Side-chain changes in a minibinder against a Bacillales helix-turn-helix transcriptional regulator

The site on this helix-turn-helix transcriptional regulator from Bacillales posed a problem of mixed chemistry. Its helices presented greasy leucine, methionine and alanine side chains close to histidines, glutamines and charged groups. A binder had to cover the nonpolar surface without depriving the polar groups of partners. All structures and binding effects described here were computed, so however reasonable they appear, they remain unmeasured predictions.

Target sequence: MSWKFTVPLADDTRMKIAYALSKEEELCVCDVANITGSTIANVSHHLRTLKNMGLAKYRKEGKLVFYSLDDDHVKQLIMLAMAHQREEKAHV

Starting binder sequence: QKKSSAGQLTERQQRFLRELAKLFVPQVKESLDYEKVFKAFAFVTSVLLGIDVDENEEALKNMFDEALEELEKEQ

Computed backbone of the complex, before any changes:
């Protein structure tokens, strides 16, 4: 049994999407779906939620929509949250 | 009702969130954008704890503002 697969909150699709965007400059919706292992419809929904909260932005290029996190500060906050969650579980 | 029951935050959840807020609030000064940092805090709270941000908005804001005030006291 893999240790890495027993952290369900860290595996939430919304956090996976945010983390993927923190690692890349920008990603199209299909790339996000492939990276996170989720459907395009589910990924599109979560990306719109992040955009509506002001945490992500997008641009259109032809038929493709490219998402990115709003800025480097948002990227740092996502990484801090992931690290904090790991410390909470490790300390138990 | 006058109970300060902003949703159903347990004491363990509150401790977790206060610690997280202390990690987040320095970015308010670096970005000069309180709303963005608070919204990031709220998003992460929703995802990591599975709570309804709208039902707990006042408690989240209070914890976040408390952490920010403590940071500002240290100059």
């Amino acid at each position: 049994m893999s240790w890495k697969f027993t952290v369900p909150l860290a595996d939430d699709t919304r956090m996976k999407i945010a983390y993927a965007l923190s690692k890349e400059e920008e990603l199209c919706v299909c790339d996000v779906a492939n990276i996170t292992g989720s459907t395009i419809a589910n990924v599109s929904h979560h990306l719109r939620t992040l955009k509506n909260m002001g945490l992500a932005k997008y641009r259109k290029e032809g038929k493709l929509v490219f998402y990115s996190l709003d800025d480097d500060h948002v990227k740092q906050l996502i990484m801090l949250a992931m690290a904090h969650q790991r410390e909470e579980k490790a300390h138990v | 009702q006058k109970k300060s029951s902003a949703g159903q935050l347990t004491e363990r959840q509150q401790r977790f969130l206060r610690e997280l807020a202390k990690l987040f609030v320095p970015q308010v000064k670096e970005s000069l954008d309180y709303e963005k940092v608070f919204k990031a805090f709220a998003f992460v709270t929703s995802v990591l704890l599975g709570i309804d941000v709208d039902e707990n908005e006042e408690a989240l804001k209070n914890m976040f503002d408390e952490a920010l005030e403590e940071l500002e006291k240290e100059q």

The 75-residue binder met the target with its first and second helices. Each variant carried one binder mutation and was compared with the current lead, initially the starting design.

1. V44Y was predicted to be very harmful. The valine, on the binder's second helix, had rested against target A81, and the tyrosine variant could not be placed reliably on the target. A large ring probably did not fit where the helices approached so closely.

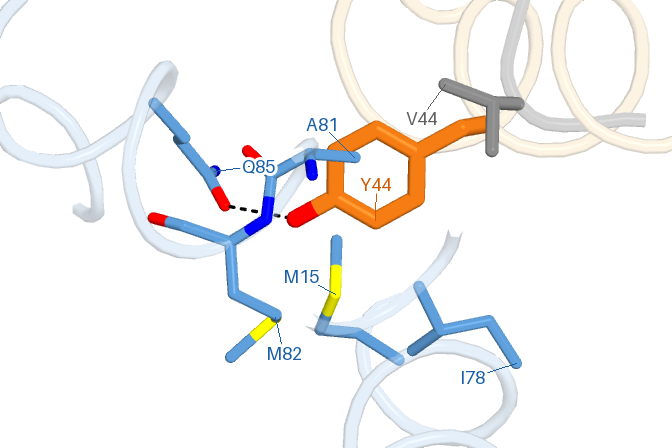
V44Y near target I78, A81 and M82, with the old side chain in gray, the new one in orange and target residues in blue. Each close-up shows one of several predicted models, with close polar atoms joined by dashes; the text follows the consensus of the predictions, so the two can differ.

2. L23I underperformed in silico. The leucine, on the first helix, had packed against target H84, whereas the variant's binding mode was uncertain. Isoleucine is similarly greasy but branches nearer the backbone, so shape may have mattered here.

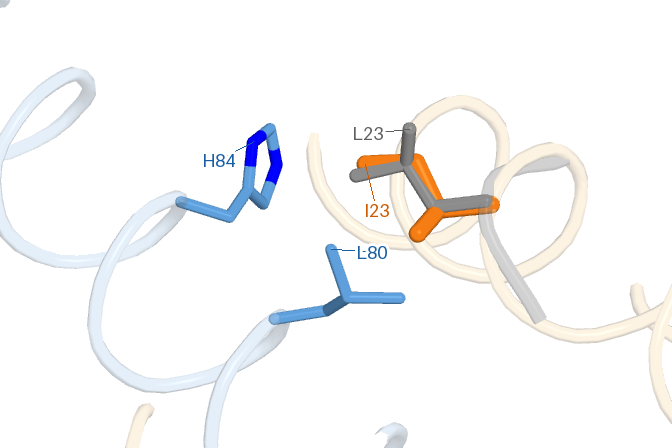
L23I with target L80 and H84.

3. L23H ranked far worse than the current lead. No dependable complex emerged to show what replaced the leucine's contact with target H84. With both a polar ring and a differently branched isomer faring poorly, the position seemed to need leucine's shape as well as its nonpolar character.

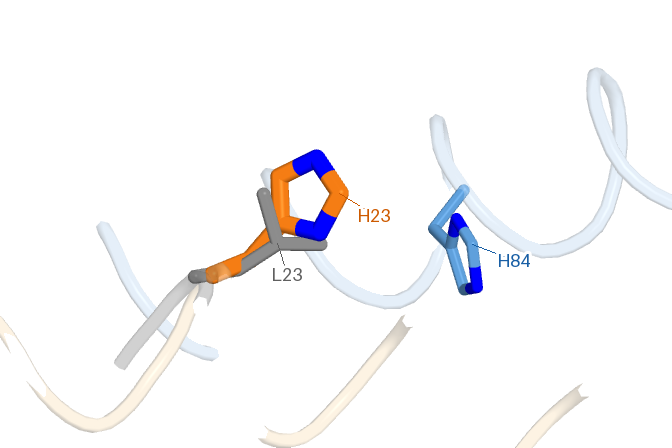
L23H beside target H84.

4. K36W was expected to hurt considerably. On the second helix, the lysine had formed salt bridges with target loop residues D70 and D71 and packed against D71 and V74. The variant had no well-defined pose, plausibly because a bulky, neutral indole could not match lysine's fit to this acidic loop.

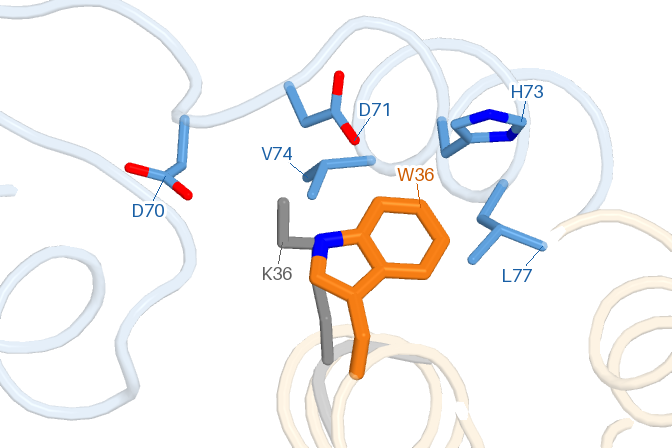
K36W near target D70, D71 and V74.

5. F43Q underperformed by a wide margin in silico. From the second helix, the phenylalanine had nestled among target R14, A18, L50, M53, L55 and I78. Modelling did not settle on a complex for the variant. A smaller, polar amide was probably a poor filler for this largely hydrophobic pocket.

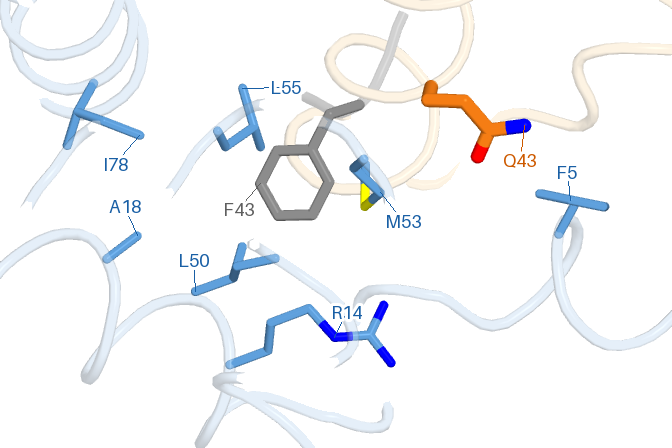
F43Q among target R14, A18, L50, M53, L55 and I78.

6. L20S was expected to give a much weaker binder. The first-helix leucine had lain against target H84, and with serine the docking became unreliable. The short, polar side chain presumably gave up nonpolar cover of the histidine. The starting design remained the current lead.

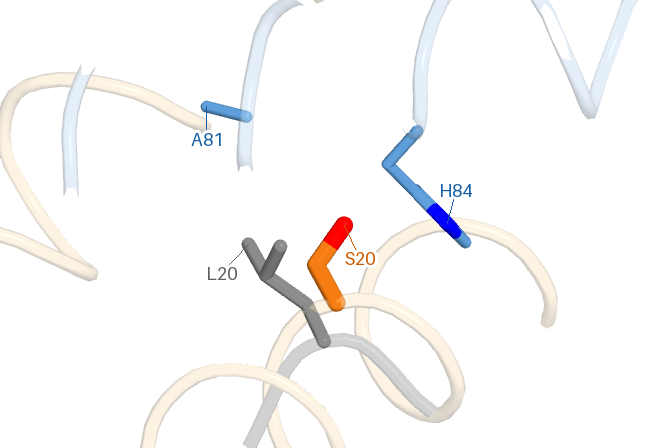
L20S with target A81 and H84.

7. L48Q was predicted to be helpful. The leucine, on the second helix, had packed against target M15 and Q85. Glutamine kept the Q85 contact, packed on target A81 in place of M15, and hydrogen-bonded to both Q85 and the A81 backbone. An amide apparently suited this partly polar spot, and the variant became the current lead.

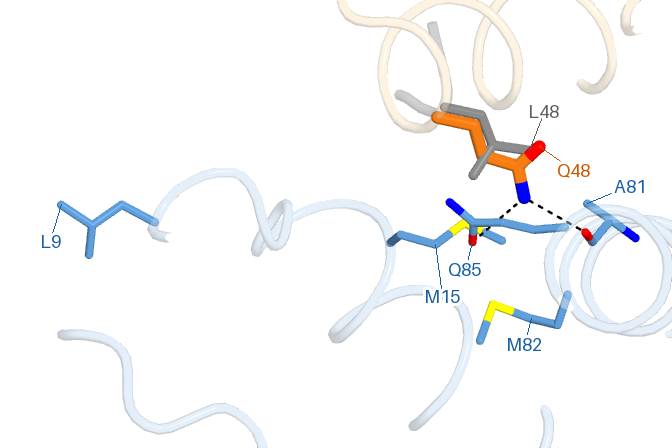
L48Q near target M15, A81 and Q85.

8. V44E ranked far below the current lead. Valine's contact with target A81 gave way to a complex too uncertain to interpret. Glutamate would have brought a longer, charged side chain to a nonpolar surface. Like the tyrosine result, this suggested room for only a compact hydrophobic residue.

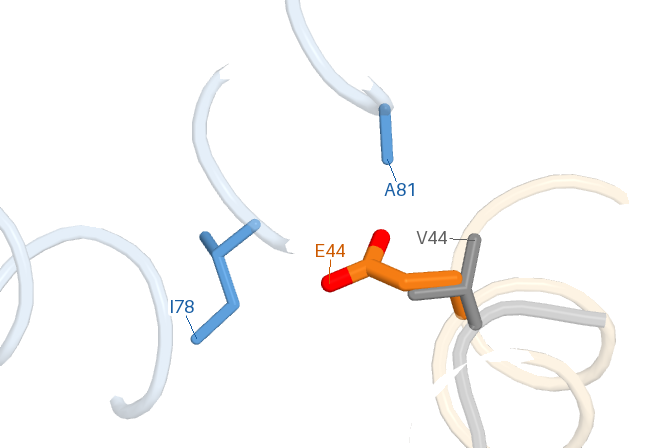
V44E beside target I78 and A81.

9. F24L was predicted to be strongly harmful. The first-helix phenylalanine had covered target L77 and A81, and no trustworthy arrangement was found with leucine. Being hydrophobic was seemingly not enough, perhaps because the ring's reach and flat face were needed to span this patch.

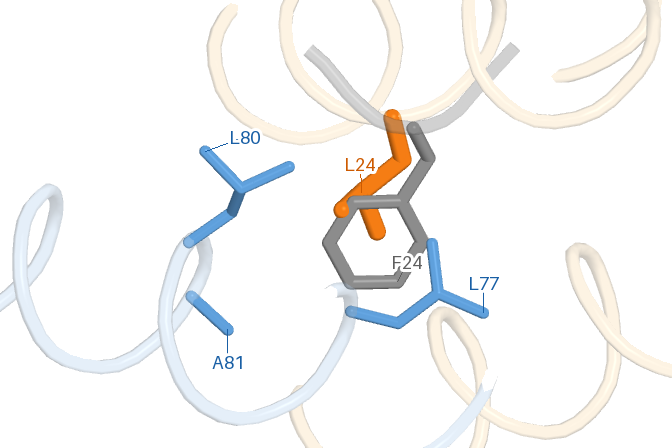
F24L with target L77, L80 and A81.

10. F16Y outperformed the current lead in silico and was carried forward. Both rings, on the first helix, packed against target H84, Q85 and E88, and the backbone hydrogen bond to H84 persisted. Elsewhere, binder K39 lost its contact with target M53. A hydroxyl may have suited the polar surroundings, but the contacts did not explain the gain.

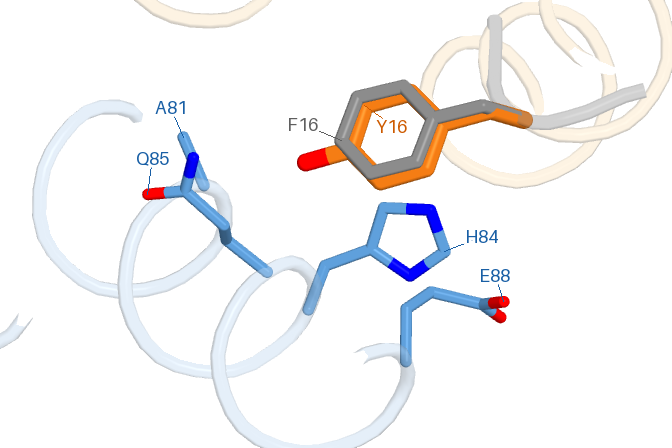
F16Y near target H84, Q85 and E88.

11. V37A was expected to hurt. The second-helix valine had packed on target L77, which alanine scarcely reached. Binder S31 gained a hydrogen bond to target H73 and binder L32 met target H73 and L77, but binder K36 lost its salt bridge to target D71. The new contacts apparently did not make up for those lost.

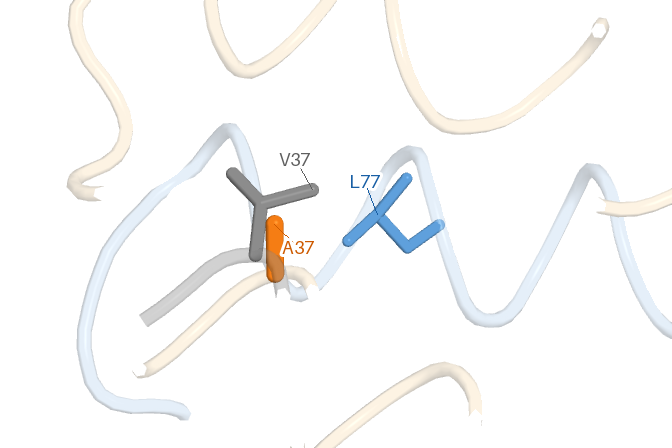
V37A beside target L77.

12. K36R ranked worse. Arginine kept the salt bridges to target D70 and D71 and the packing on V74, while binder E19 and Q27 gained packing on target H84 and H73, respectively. These contacts left the decline unexplained. As with tryptophan, a bulkier group may have fitted the loop less well than lysine, even with the charge retained.

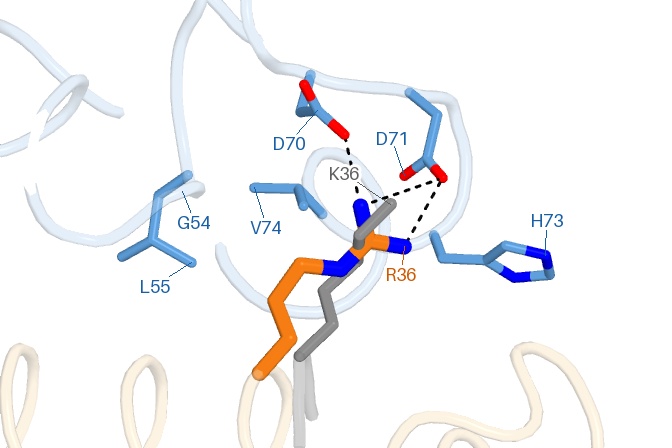
K36R near target D70, D71 and V74.

13. S46D was expected to yield a stronger binder. The second-helix serine had hydrogen-bonded to target R14, and aspartate turned this into a salt bridge. Binder K36 also regained packing against target D71. Pairing the arginine with an opposite charge was the likely benefit, and this variant took over as the current lead.

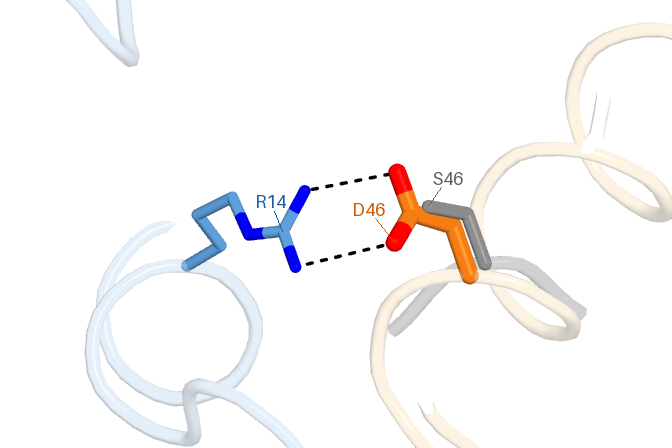
S46D beside target R14.

14. Q27W underperformed in silico. In the current lead, this first-helix glutamine hydrogen-bonded to target H73 and packed on L77. Tryptophan lost the bond but packed against target H73, Q76 and L77, while binder K36 lost its packing on target D71. Wider coverage did not pay, possibly because the rigid indole was awkward to accommodate.

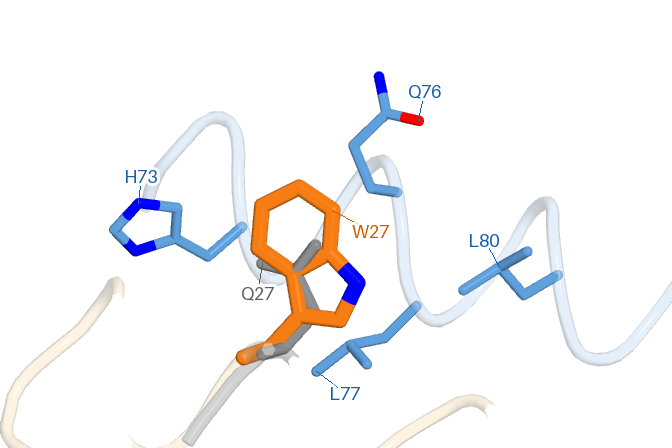
Q27W with target H73, Q76, L77 and L80.

15. Q27L was predicted to be helpful. Leucine also traded the hydrogen bond to target H73 for packing against H73, Q76 and L77, and binder Q48 recovered a hydrogen bond to target Q85 that had lapsed. Since tryptophan touched the same residues, leucine's advantage probably lay in supplying nonpolar contact with less bulk. The variant became the current lead.

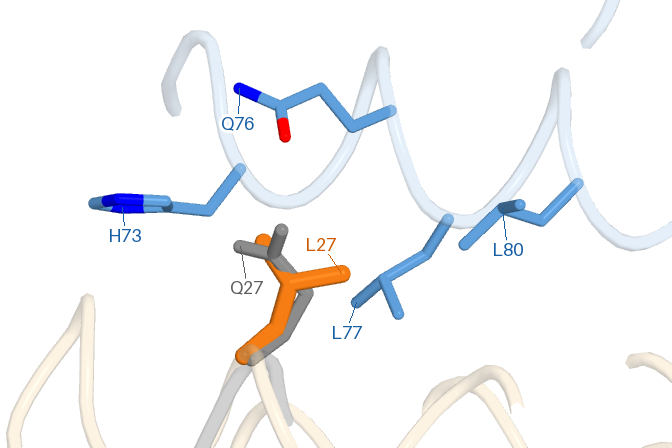
Q27L with target H73, Q76, L77 and L80.

16. E19R was predicted to be harmless, though no improvement. The first-helix glutamate had only grazed target H84 in the current lead. Arginine packed against H84 and formed a salt bridge with target E88, but binder Q48 lost its hydrogen bond to target Q85. The gain and loss may have offset each other, and the mutation was not kept.

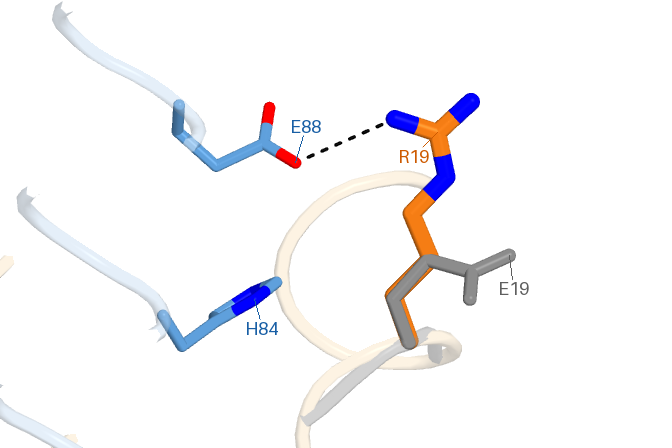
E19R near target H84 and E88.

17. R15Q ranked about level with the current lead. The arginine, on the binder's first helix, had made only marginal contact with target E88, and glutamine had no persistent target partner. The position seemed to contribute little to the interface, and arginine was retained.

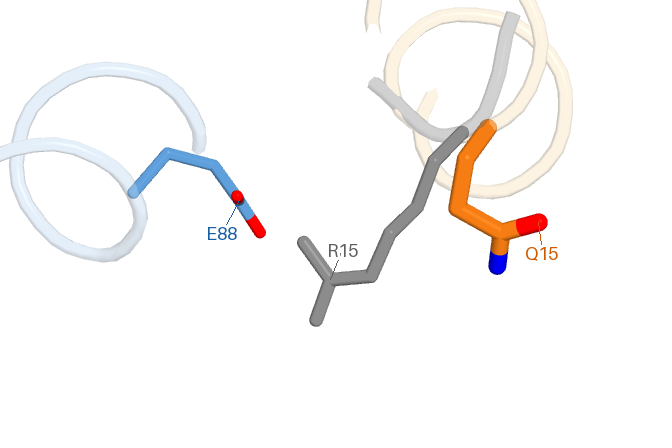
R15Q near target E88.

The best design overall was F16Y+Q27L+S46D+L48Q. It ranked far better than the starting design, and its interface was predicted with confidence.

Final binder sequence: QKKSSAGQLTERQQRYLRELAKLFVPLVKESLDYEKVFKAFAFVTDVQLGIDVDENEEALKNMFDEALEELEKEQ

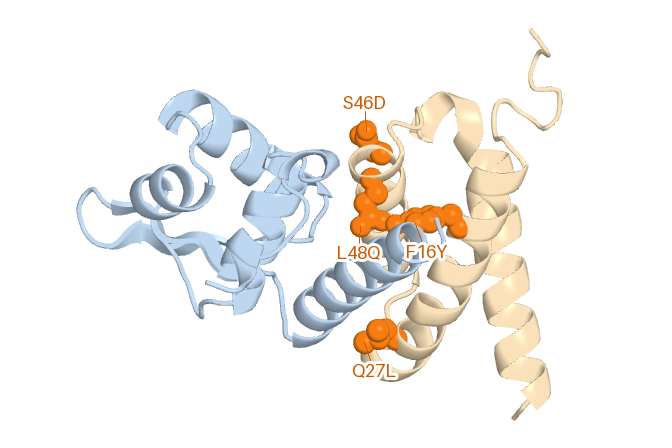
The whole final complex, with the target in pale blue, the binder in pale orange and the side chains that differ from the start as orange spheres.

For this target, the predictions favored a closely fitted hydrophobic core. Binder F43 filled the pocket formed by target R14, A18, L50, M53, L55 and I78. Along the target helix bearing L77, A81 and H84, the preferred binder residues were phenylalanine at 24, valines at 37 and 44, and leucines at 20, 23 and 27, with tyrosine at 16 lying against target H84, Q85 and E88.

Around that core, the predictions favored specific polar partners: binder lysine at 36 for target D70 and D71, aspartate at 46 for target R14, and glutamine at 48 for target Q85 and the A81 backbone. The changes tried at binder positions 15 and 19 made little difference. The models argued against polar replacements at binder positions 20, 23, 43 and 44, large rings at 27, 36 and 44, and smaller side chains at 24 and 37. Even the conservative L23I and K36R were disfavored, suggesting that shape mattered alongside charge and hydrophobicity.